# Reading the interface of a minibinder against a streptococcal DUF3284 protein

An arginine on a loop marks this site, placing a positive charge beside a helical surface rich in phenylalanine, isoleucine and other hydrophobic residues. It belongs to the target, a DUF3284 domain-containing protein from Streptococcus, which faces a helical minibinder of 75 residues. Every structure and binding outcome here is a computed prediction, with no affinity measurement behind it.

Target sequence: MKISKIGQVPIERLFATIRQSLKDDFQQNTGSILQDQDIIQGLTYTKTFGDKGQHSVKVTVEEFTAPYCYAVCFHSNRGKEHVRYQLEDLGNDQTNIEYSYEMEAGDIFVKGNQFLMEKIFSKSIKRQTNAQLEALIRCSVEPVSV

Starting binder sequence: SELDEQIERAAAYFAALHKKLREKGFSEAEIREIMDRVLEDMKDALMRQFGYSDAKARRVTAEIRRRYLEKVAAQ

Folding the sequences together gives this model.
Amino acid sequence: MKISKIGQVPIERLFATIRQSLKDDFQQNTGSILQDQDIIQGLTYTKTFGDKGQHSVKVTVEEFTAPYCYAVCFHSNRGKEHVRYQLEDLGNDQTNIEYSYEMEAGDIFVKGNQFLMEKIFSKSIKRQTNAQLEALIRCSVEPVSV
Amino acid sequence: SELDEQIERAAAYFAALHKKLREKGFSEAEIREIMDRVLEDMKDALMRQFGYSDAKARRVTAEIRRRYLEKVAAQ
Repeated sequence: MKISKIGQVPIERLFATIRQSLKDDFQQNTGSILQDQDIIQGLTYTKTFGDKGQHSVKVTVEEFTAPYCYAVCFHSNRGKEHVRYQLEDLGNDQTNIEYSYEMEAGDIFVKGNQFLMEKIFSKSIKRQTNAQLEALIRCSVEPVSV
Repeated sequence: SELDEQIERAAAYFAALHKKLREKGFSEAEIREIMDRVLEDMKDALMRQFGYSDAKARRVTAEIRRRYLEKVAAQ
């Protein structure tokens, strides 16, 4: 699945928001501060979710090429989910951001369920993804608070 | 509502799958175990892919199960 959006924001500012989002997520899930020089291919940490923290995924950075690309893999008992943010400078303080999602299902039941989720919930998936991209763009336009 | 329509479509899909498994000779107990695993995976997917809270994911999958079983009983 691929969804693209154009933001009225310079590419470096949009990518800085993506970088900060990764740093915040790392700190929230590990308790440690992630330094810019530590954001490299192969960086790995565990992310937990659910009301009781009962679900977890292994997060692995697959690419981090500023200001153009952030790619990440989420590995769990369902399999591997690959997410990619690809940025293109359009000039005139405009940036295209392309979100890509691919699922490697861990078994046939998960594969069948993922097909069903995409068929029945595709509209909700697209709406949520667009909202996430809009939030990234909005955060990039606002002045950084210190 | 959109969520109600999605629940209804999922329930209809599971009812059709239940019928296909029965035709292949699976027992009702075997089919229920398969569906319980599928619905548990769907709950997990709703939380991870849609950001549902644990409570919302449980409520949605419970309603899908309830409607699915009603459709199977009516077949």

Each mutant carries substitutions in the binder and is compared with the reference, the best design so far, from which it is made. Substitutions carry forward only when a mutant becomes the new reference.

## The second helix at position 37

Would you expect Arg37→Gly to push the binder's affinity up or down?

Prediction: Down. In the reference, binder Arg37 forms a salt bridge with target Asp107 and rests against target Phe109. Glycine can do neither and tends to destabilize helices, but the mutant cannot be placed reliably on the target, so the cause is uncertain.

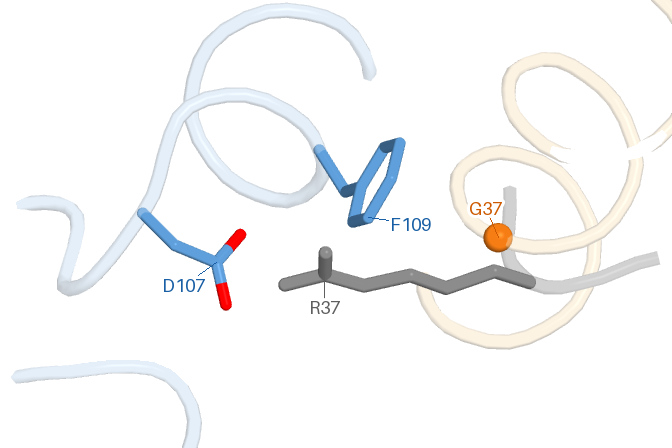
Arg37→Gly, with the old side chain in gray, the new residue in orange, and target Asp107 and Phe109 in blue. In every panel, a dashed line is a polar contact in that particular model; only those that persist from model to model count as bonds in the text.

Is binding lower or higher after Arg37→Glu?

Prediction: Lower. Again the model settles on no trustworthy bound arrangement. Glutamate might be repelled by target Asp107, but repulsion cannot explain the glycine result; what both mutants share is the loss of arginine.

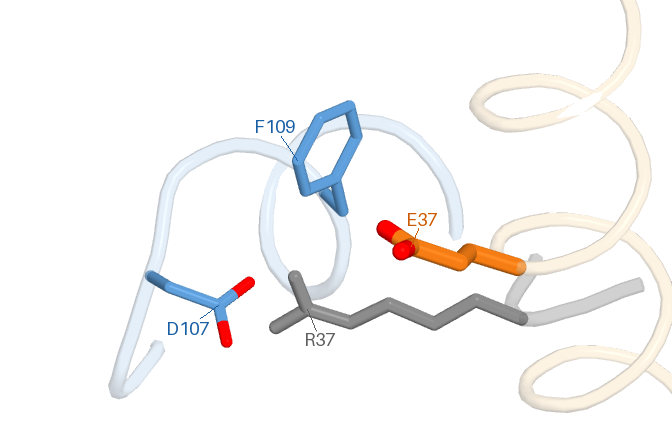
Arg37→Glu beside target Asp107 and Phe109.

## Charged residues facing the target's loops

Could Asp54→Tyr cost the binder some of its grip?

Prediction: No, the grip stays about as before. On the binder's third helix, Asp54 hydrogen-bonds to target Gln54 but lies near the like charge of target Asp51. Tyrosine still touches Asp51 and removes both the bond and the repulsion, changes that may offset each other.

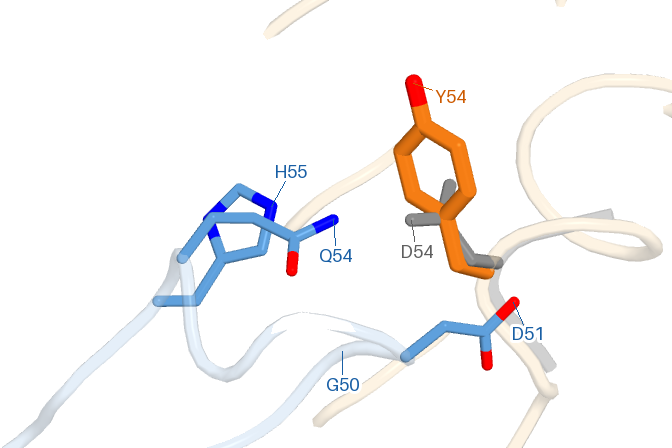
Asp54→Tyr with target Gly50, Asp51, Gln54 and His55.

Which way does Asp41→Tyr move the affinity, up or down?

Prediction: Neither direction, it seems. Asp41, on the binder's second helix, forms a salt bridge with target Arg78 and a hydrogen bond with target Asn113. Tyrosine gives up the charge pair but lies against the target's Arg78, Phe109, Val110 and Asn113 and hydrogen-bonds to its Asp107, plausibly an even trade. Binder Arg37 also loses its salt bridge, which therefore looks dispensable.

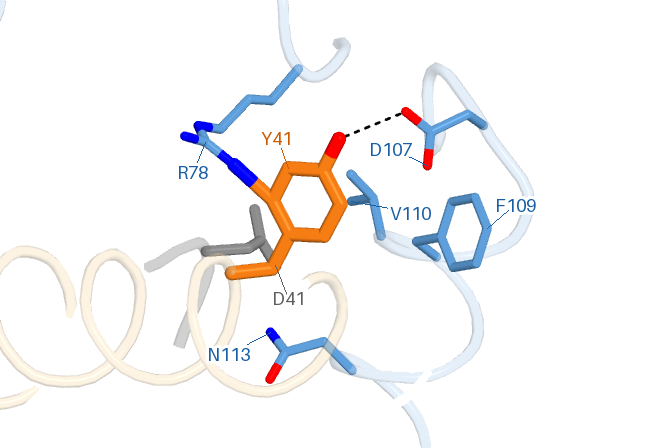
Asp41→Tyr among target Arg78, Asp107, Phe109, Val110 and Asn113.

## The second helix between the target's strands and helices

Is binding weaker or stronger after Arg48→Ala?

Prediction: Neither; essentially the same. Binder Arg48 pairs with target Glu81 and hydrogen-bonds to target Ser76, but also presses against the positively charged target Arg78. Alanine keeps only the contact with target Phe49. Relief from repulsion may compensate for the lost polar bonds.

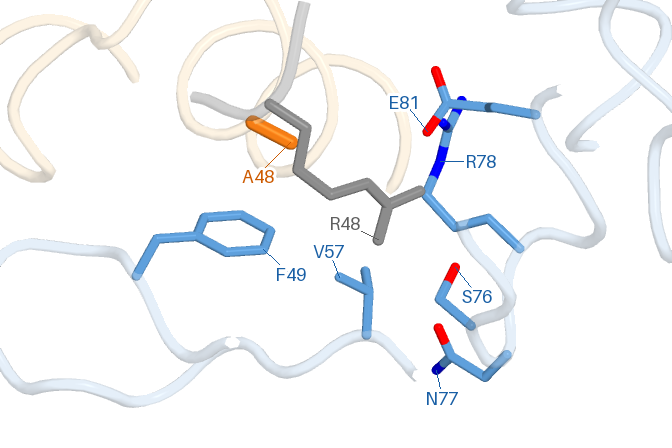
Arg48→Ala with target Phe49, Ser76, Arg78 and Glu81.

Might Phe50→Trp loosen the binder's hold?

Prediction: No, the hold is much the same. Either ring at this binder position meets the target's Met117, Phe121 and Ile125. The larger one finds no new partner, so extra aromatic surface seems to offer little here.

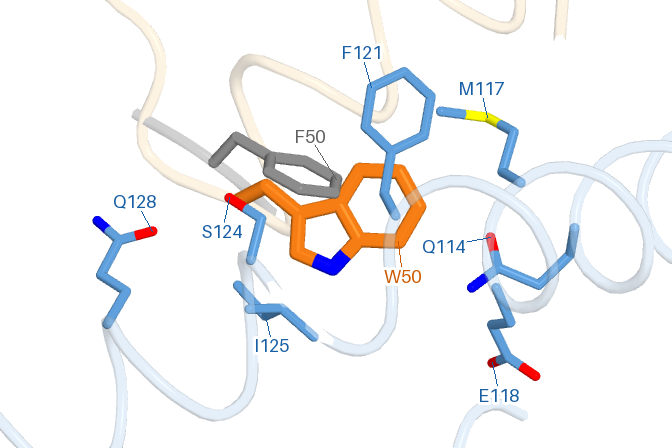
Phe50→Trp with target Met117, Phe121, Ile125 and their neighbors.

In your view, does Asp44→Val send the affinity up or down?

Prediction: Up, by a large margin, and this mutant becomes the reference. Binder Asp44 hydrogen-bonds to target His55 and touches target Arg78. Valine nestles against both and reaches target Phe49 as well, suggesting that this partly aromatic spot suits a small hydrophobic group better than a carboxylate, which is costly to strip of water. Nearby, binder Lys43 gains a hydrogen bond to His55, and binder Met47 meets Phe49.

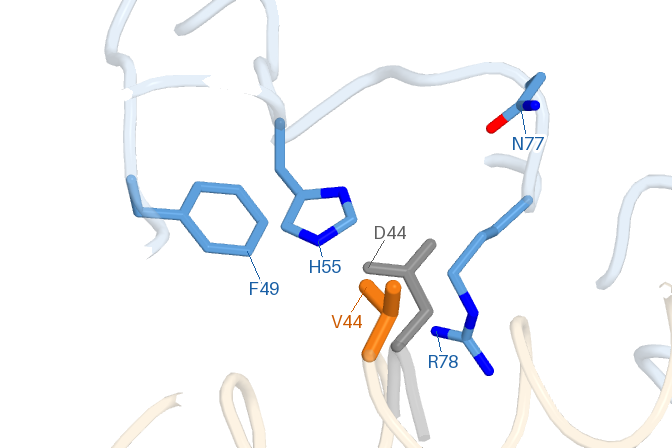
Asp44→Val with target Phe49, His55, Asn77 and Arg78.

## The flanks of the interface

Does binding come out lower or higher with Arg58→His?

Prediction: Lower. Arg58, on the binder's third helix, forms a salt bridge with target Asp51, whereas histidine makes no lasting contact with the target. Being shorter and mostly uncharged, it is probably a poor partner for that carboxylate. The bond from binder Lys43 to target His55 also disappears.

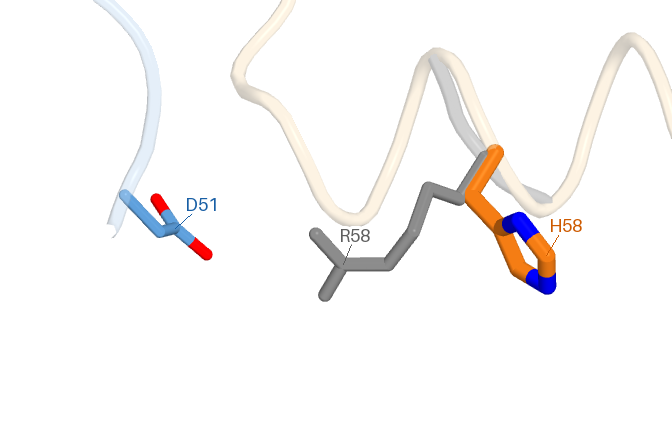
Arg58→His with target Asp51.

Could Val38→Tyr weaken the grip on the target?

Prediction: No, the grip is about unchanged. At this position on the binder's second helix, both residues touch target Phe109 and bond to target Asn113 through the backbone. Such a bond needs no particular side chain, which may explain the tolerance.

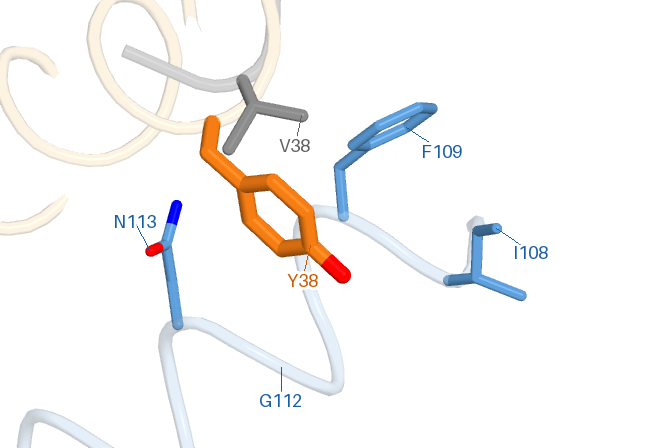
Val38→Tyr with target Ile108, Phe109, Gly112 and Asn113.

## The hydrophobic face and the aspartate loop

Do you think Ala10→Phe + Met47→Tyr drives the affinity up or down?

Prediction: Down, and sharply. On the binder's first helix, Ala10 only grazes target Ile120, while phenylalanine spreads over the target's Leu116, Met117, Ile120 and Phe121. At binder position 47, tyrosine keeps methionine's contact with target Phe49 but loses target His55, as does binder Lys43. Crowding at position 10 or disruption around His55 could be responsible; the paired substitutions do not reveal which.

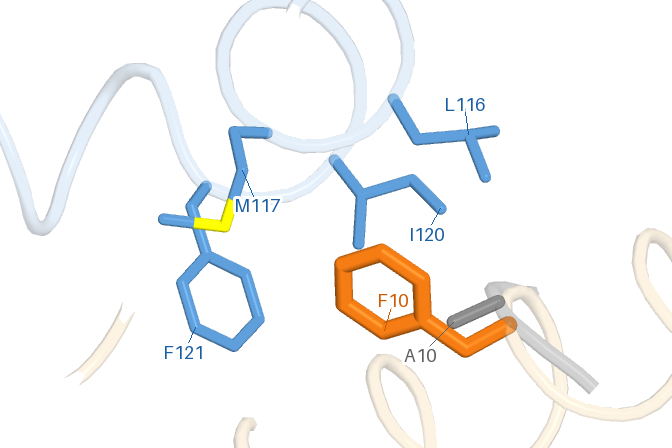
Ala10→Phe with target Leu116, Met117, Ile120 and Phe121.

Is binding lower or higher after Leu46→Val?

Prediction: Neither; about the same. Like leucine, the shorter valine on the binder's second helix reaches target Met117 and Phe121, apparently preserving enough hydrophobic contact.

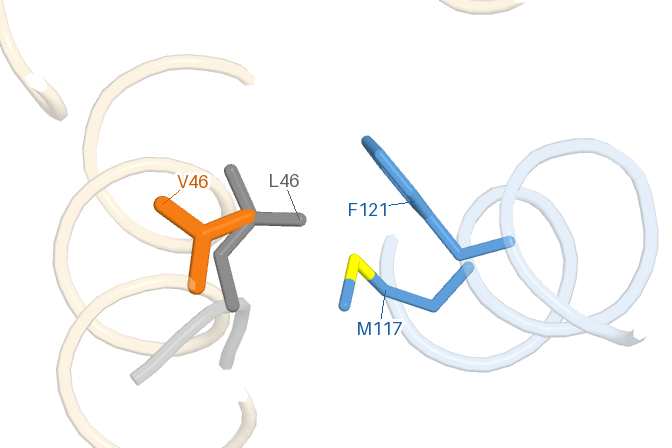
Leu46→Val beside target Met117 and Phe121.

With Val44 now in the binder, could Asp54→Tyr cost it some grip?

Prediction: Yes, the grip loosens greatly. In this reference, binder Asp54 hydrogen-bonds to the backbone of target Asp51 as well as to target Gln54. Tyrosine stays against the target's Gly50 and Asp51 but makes neither bond, and binder Lys43 lets go of target His55. The aspartate's fuller engagement with the loop may explain why a previously neutral substitution is now costly.

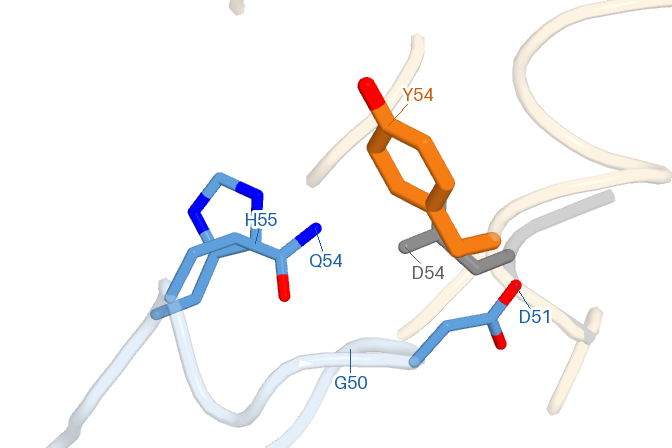
Asp54→Tyr beside target Gly50, Asp51, Gln54 and His55.

Would you expect Leu46→Phe to shift the affinity up or down?

Prediction: Neither way, apparently. Phenylalanine keeps leucine's partners, target Met117 and Phe121. Together with the valine mutant, this suggests that binder position 46 accepts hydrophobic side chains of quite different sizes.

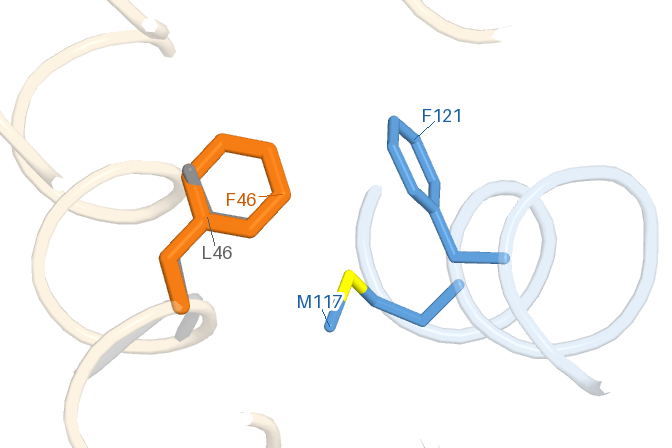
Leu46→Phe with target Met117 and Phe121.

## The first and second helices around target Phe121

Does Phe50→Met leave binding lower or higher?

Prediction: Higher, and the mutant becomes the reference. Methionine retains the contacts with the target's Phe121, Ser124 and Ile125 while giving up its Met117. Elsewhere, binder Tyr13 bonds to the backbone of target Gly112, and binder Met42 reaches target Leu116. A flexible chain may let the helices settle more comfortably than a rigid ring does.

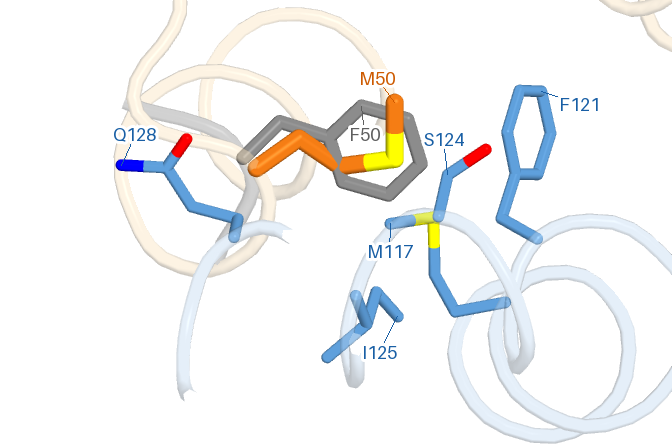
Phe50→Met with target Met117, Phe121, Ser124, Ile125 and Gln128.

Might Gln6→Glu + Glu40→Asp loosen the binder's hold?

Prediction: No, it holds about as before. At binder position 6, glutamate reproduces glutamine's contacts with target Ile120 and Phe121 and its hydrogen bond to target Ser124. Binder Glu40 merely brushes target His55, so the shorter aspartate, which has no steady partner, probably forfeits little.

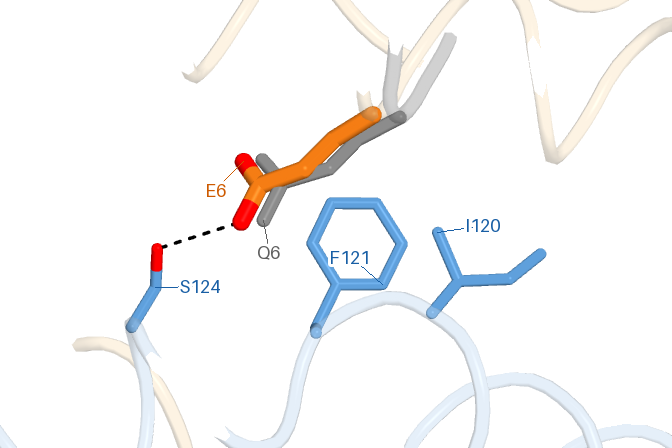
Gln6→Glu with target Ile120, Phe121 and Ser124.

Which way does Ala10→Val + Met50→Leu push the affinity?

Prediction: Up, and both substitutions enter the reference. Binder Ala10 only skims target Leu116 and Ile120, whereas valine sits against target Ile120 and Phe121. Leucine keeps methionine's partners and adds target Met117. Closer hydrophobic packing around Phe121 is a plausible reason, though neither substitution can take the credit alone.

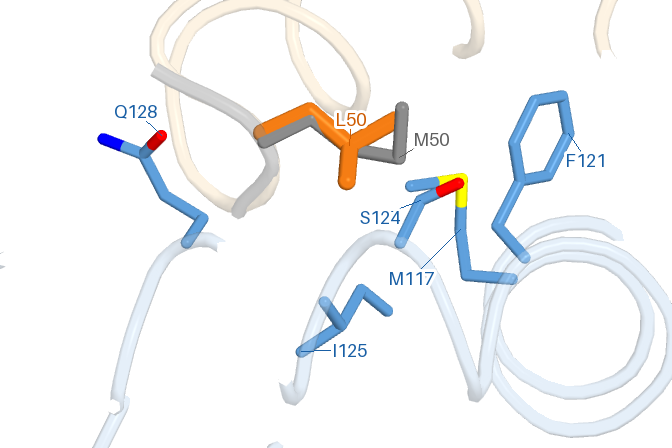
Met50→Leu with target Met117, Phe121, Ser124, Ile125 and Gln128.

Is binding weaker or stronger after Gln6→Glu + Val10→Ala?

Prediction: Weaker, so the reference stands. Glutamate again preserves the contacts of binder Gln6, but alanine loses target Phe121 and scarcely reaches target Ile120. That points toward the missing valine, although an effect of the new charge cannot be excluded.

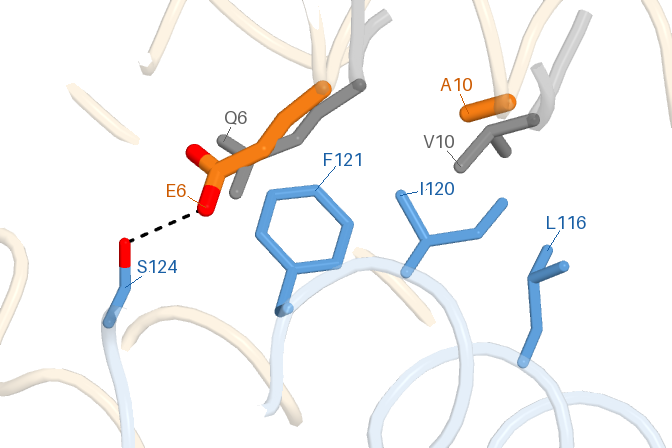
Gln6→Glu + Val10→Ala with target Leu116, Ile120, Phe121 and Ser124.

## The whole interface

The best design in the series carries Ala10→Val + Asp44→Val + Phe50→Leu. It is predicted to bind far better than the starting binder, and its interface is modelled with confidence.

Its sequence: SELDEQIERVAAYFAALHKKLREKGFSEAEIREIMDRVLEDMKVALMRQLGYSDAKARRVTAEIRRRYLEKVAAQ

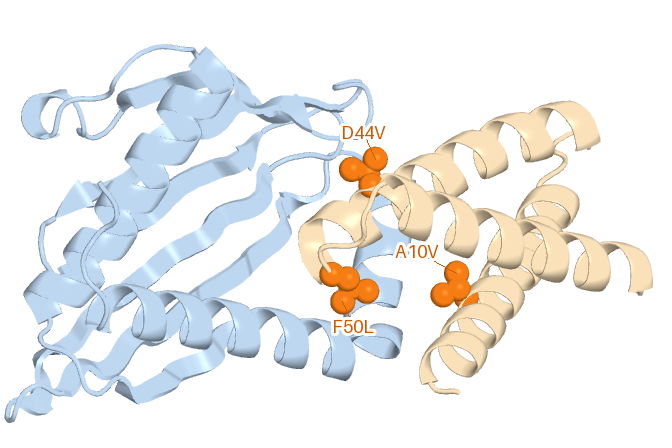
The whole complex, with the target in pale blue, the binder in pale orange, and side chains that differ from the start as orange spheres.

The predictions favor moderately sized aliphatic side chains on two target surfaces. The clearest case is valine rather than aspartate at binder position 44, against the target's Phe49, His55 and Arg78. On the helical face around target Phe121, they favor binder Val10 together with Leu50. Methionine also outranks phenylalanine at position 50, where tryptophan adds nothing, while position 46 accepts valine, leucine or phenylalanine.

Around these surfaces, the predictions favor keeping binder Asp54 for hydrogen bonding and Arg58 for charge pairing with the loop that bears target Asp51. Every mutant that loses the bond from binder Lys43 to target His55 fares worse, though that bond is never tested alone. Binder positions 38, 41 and 48 tolerate the substitutions tried.

The binder changes to avoid, on this computed evidence, are histidine at 58, tyrosine at 54 once Val44 is present, and the bulky pairing of Phe10 with Tyr47. Glycine and glutamate at 37 are also disfavored, for reasons the contacts leave unresolved.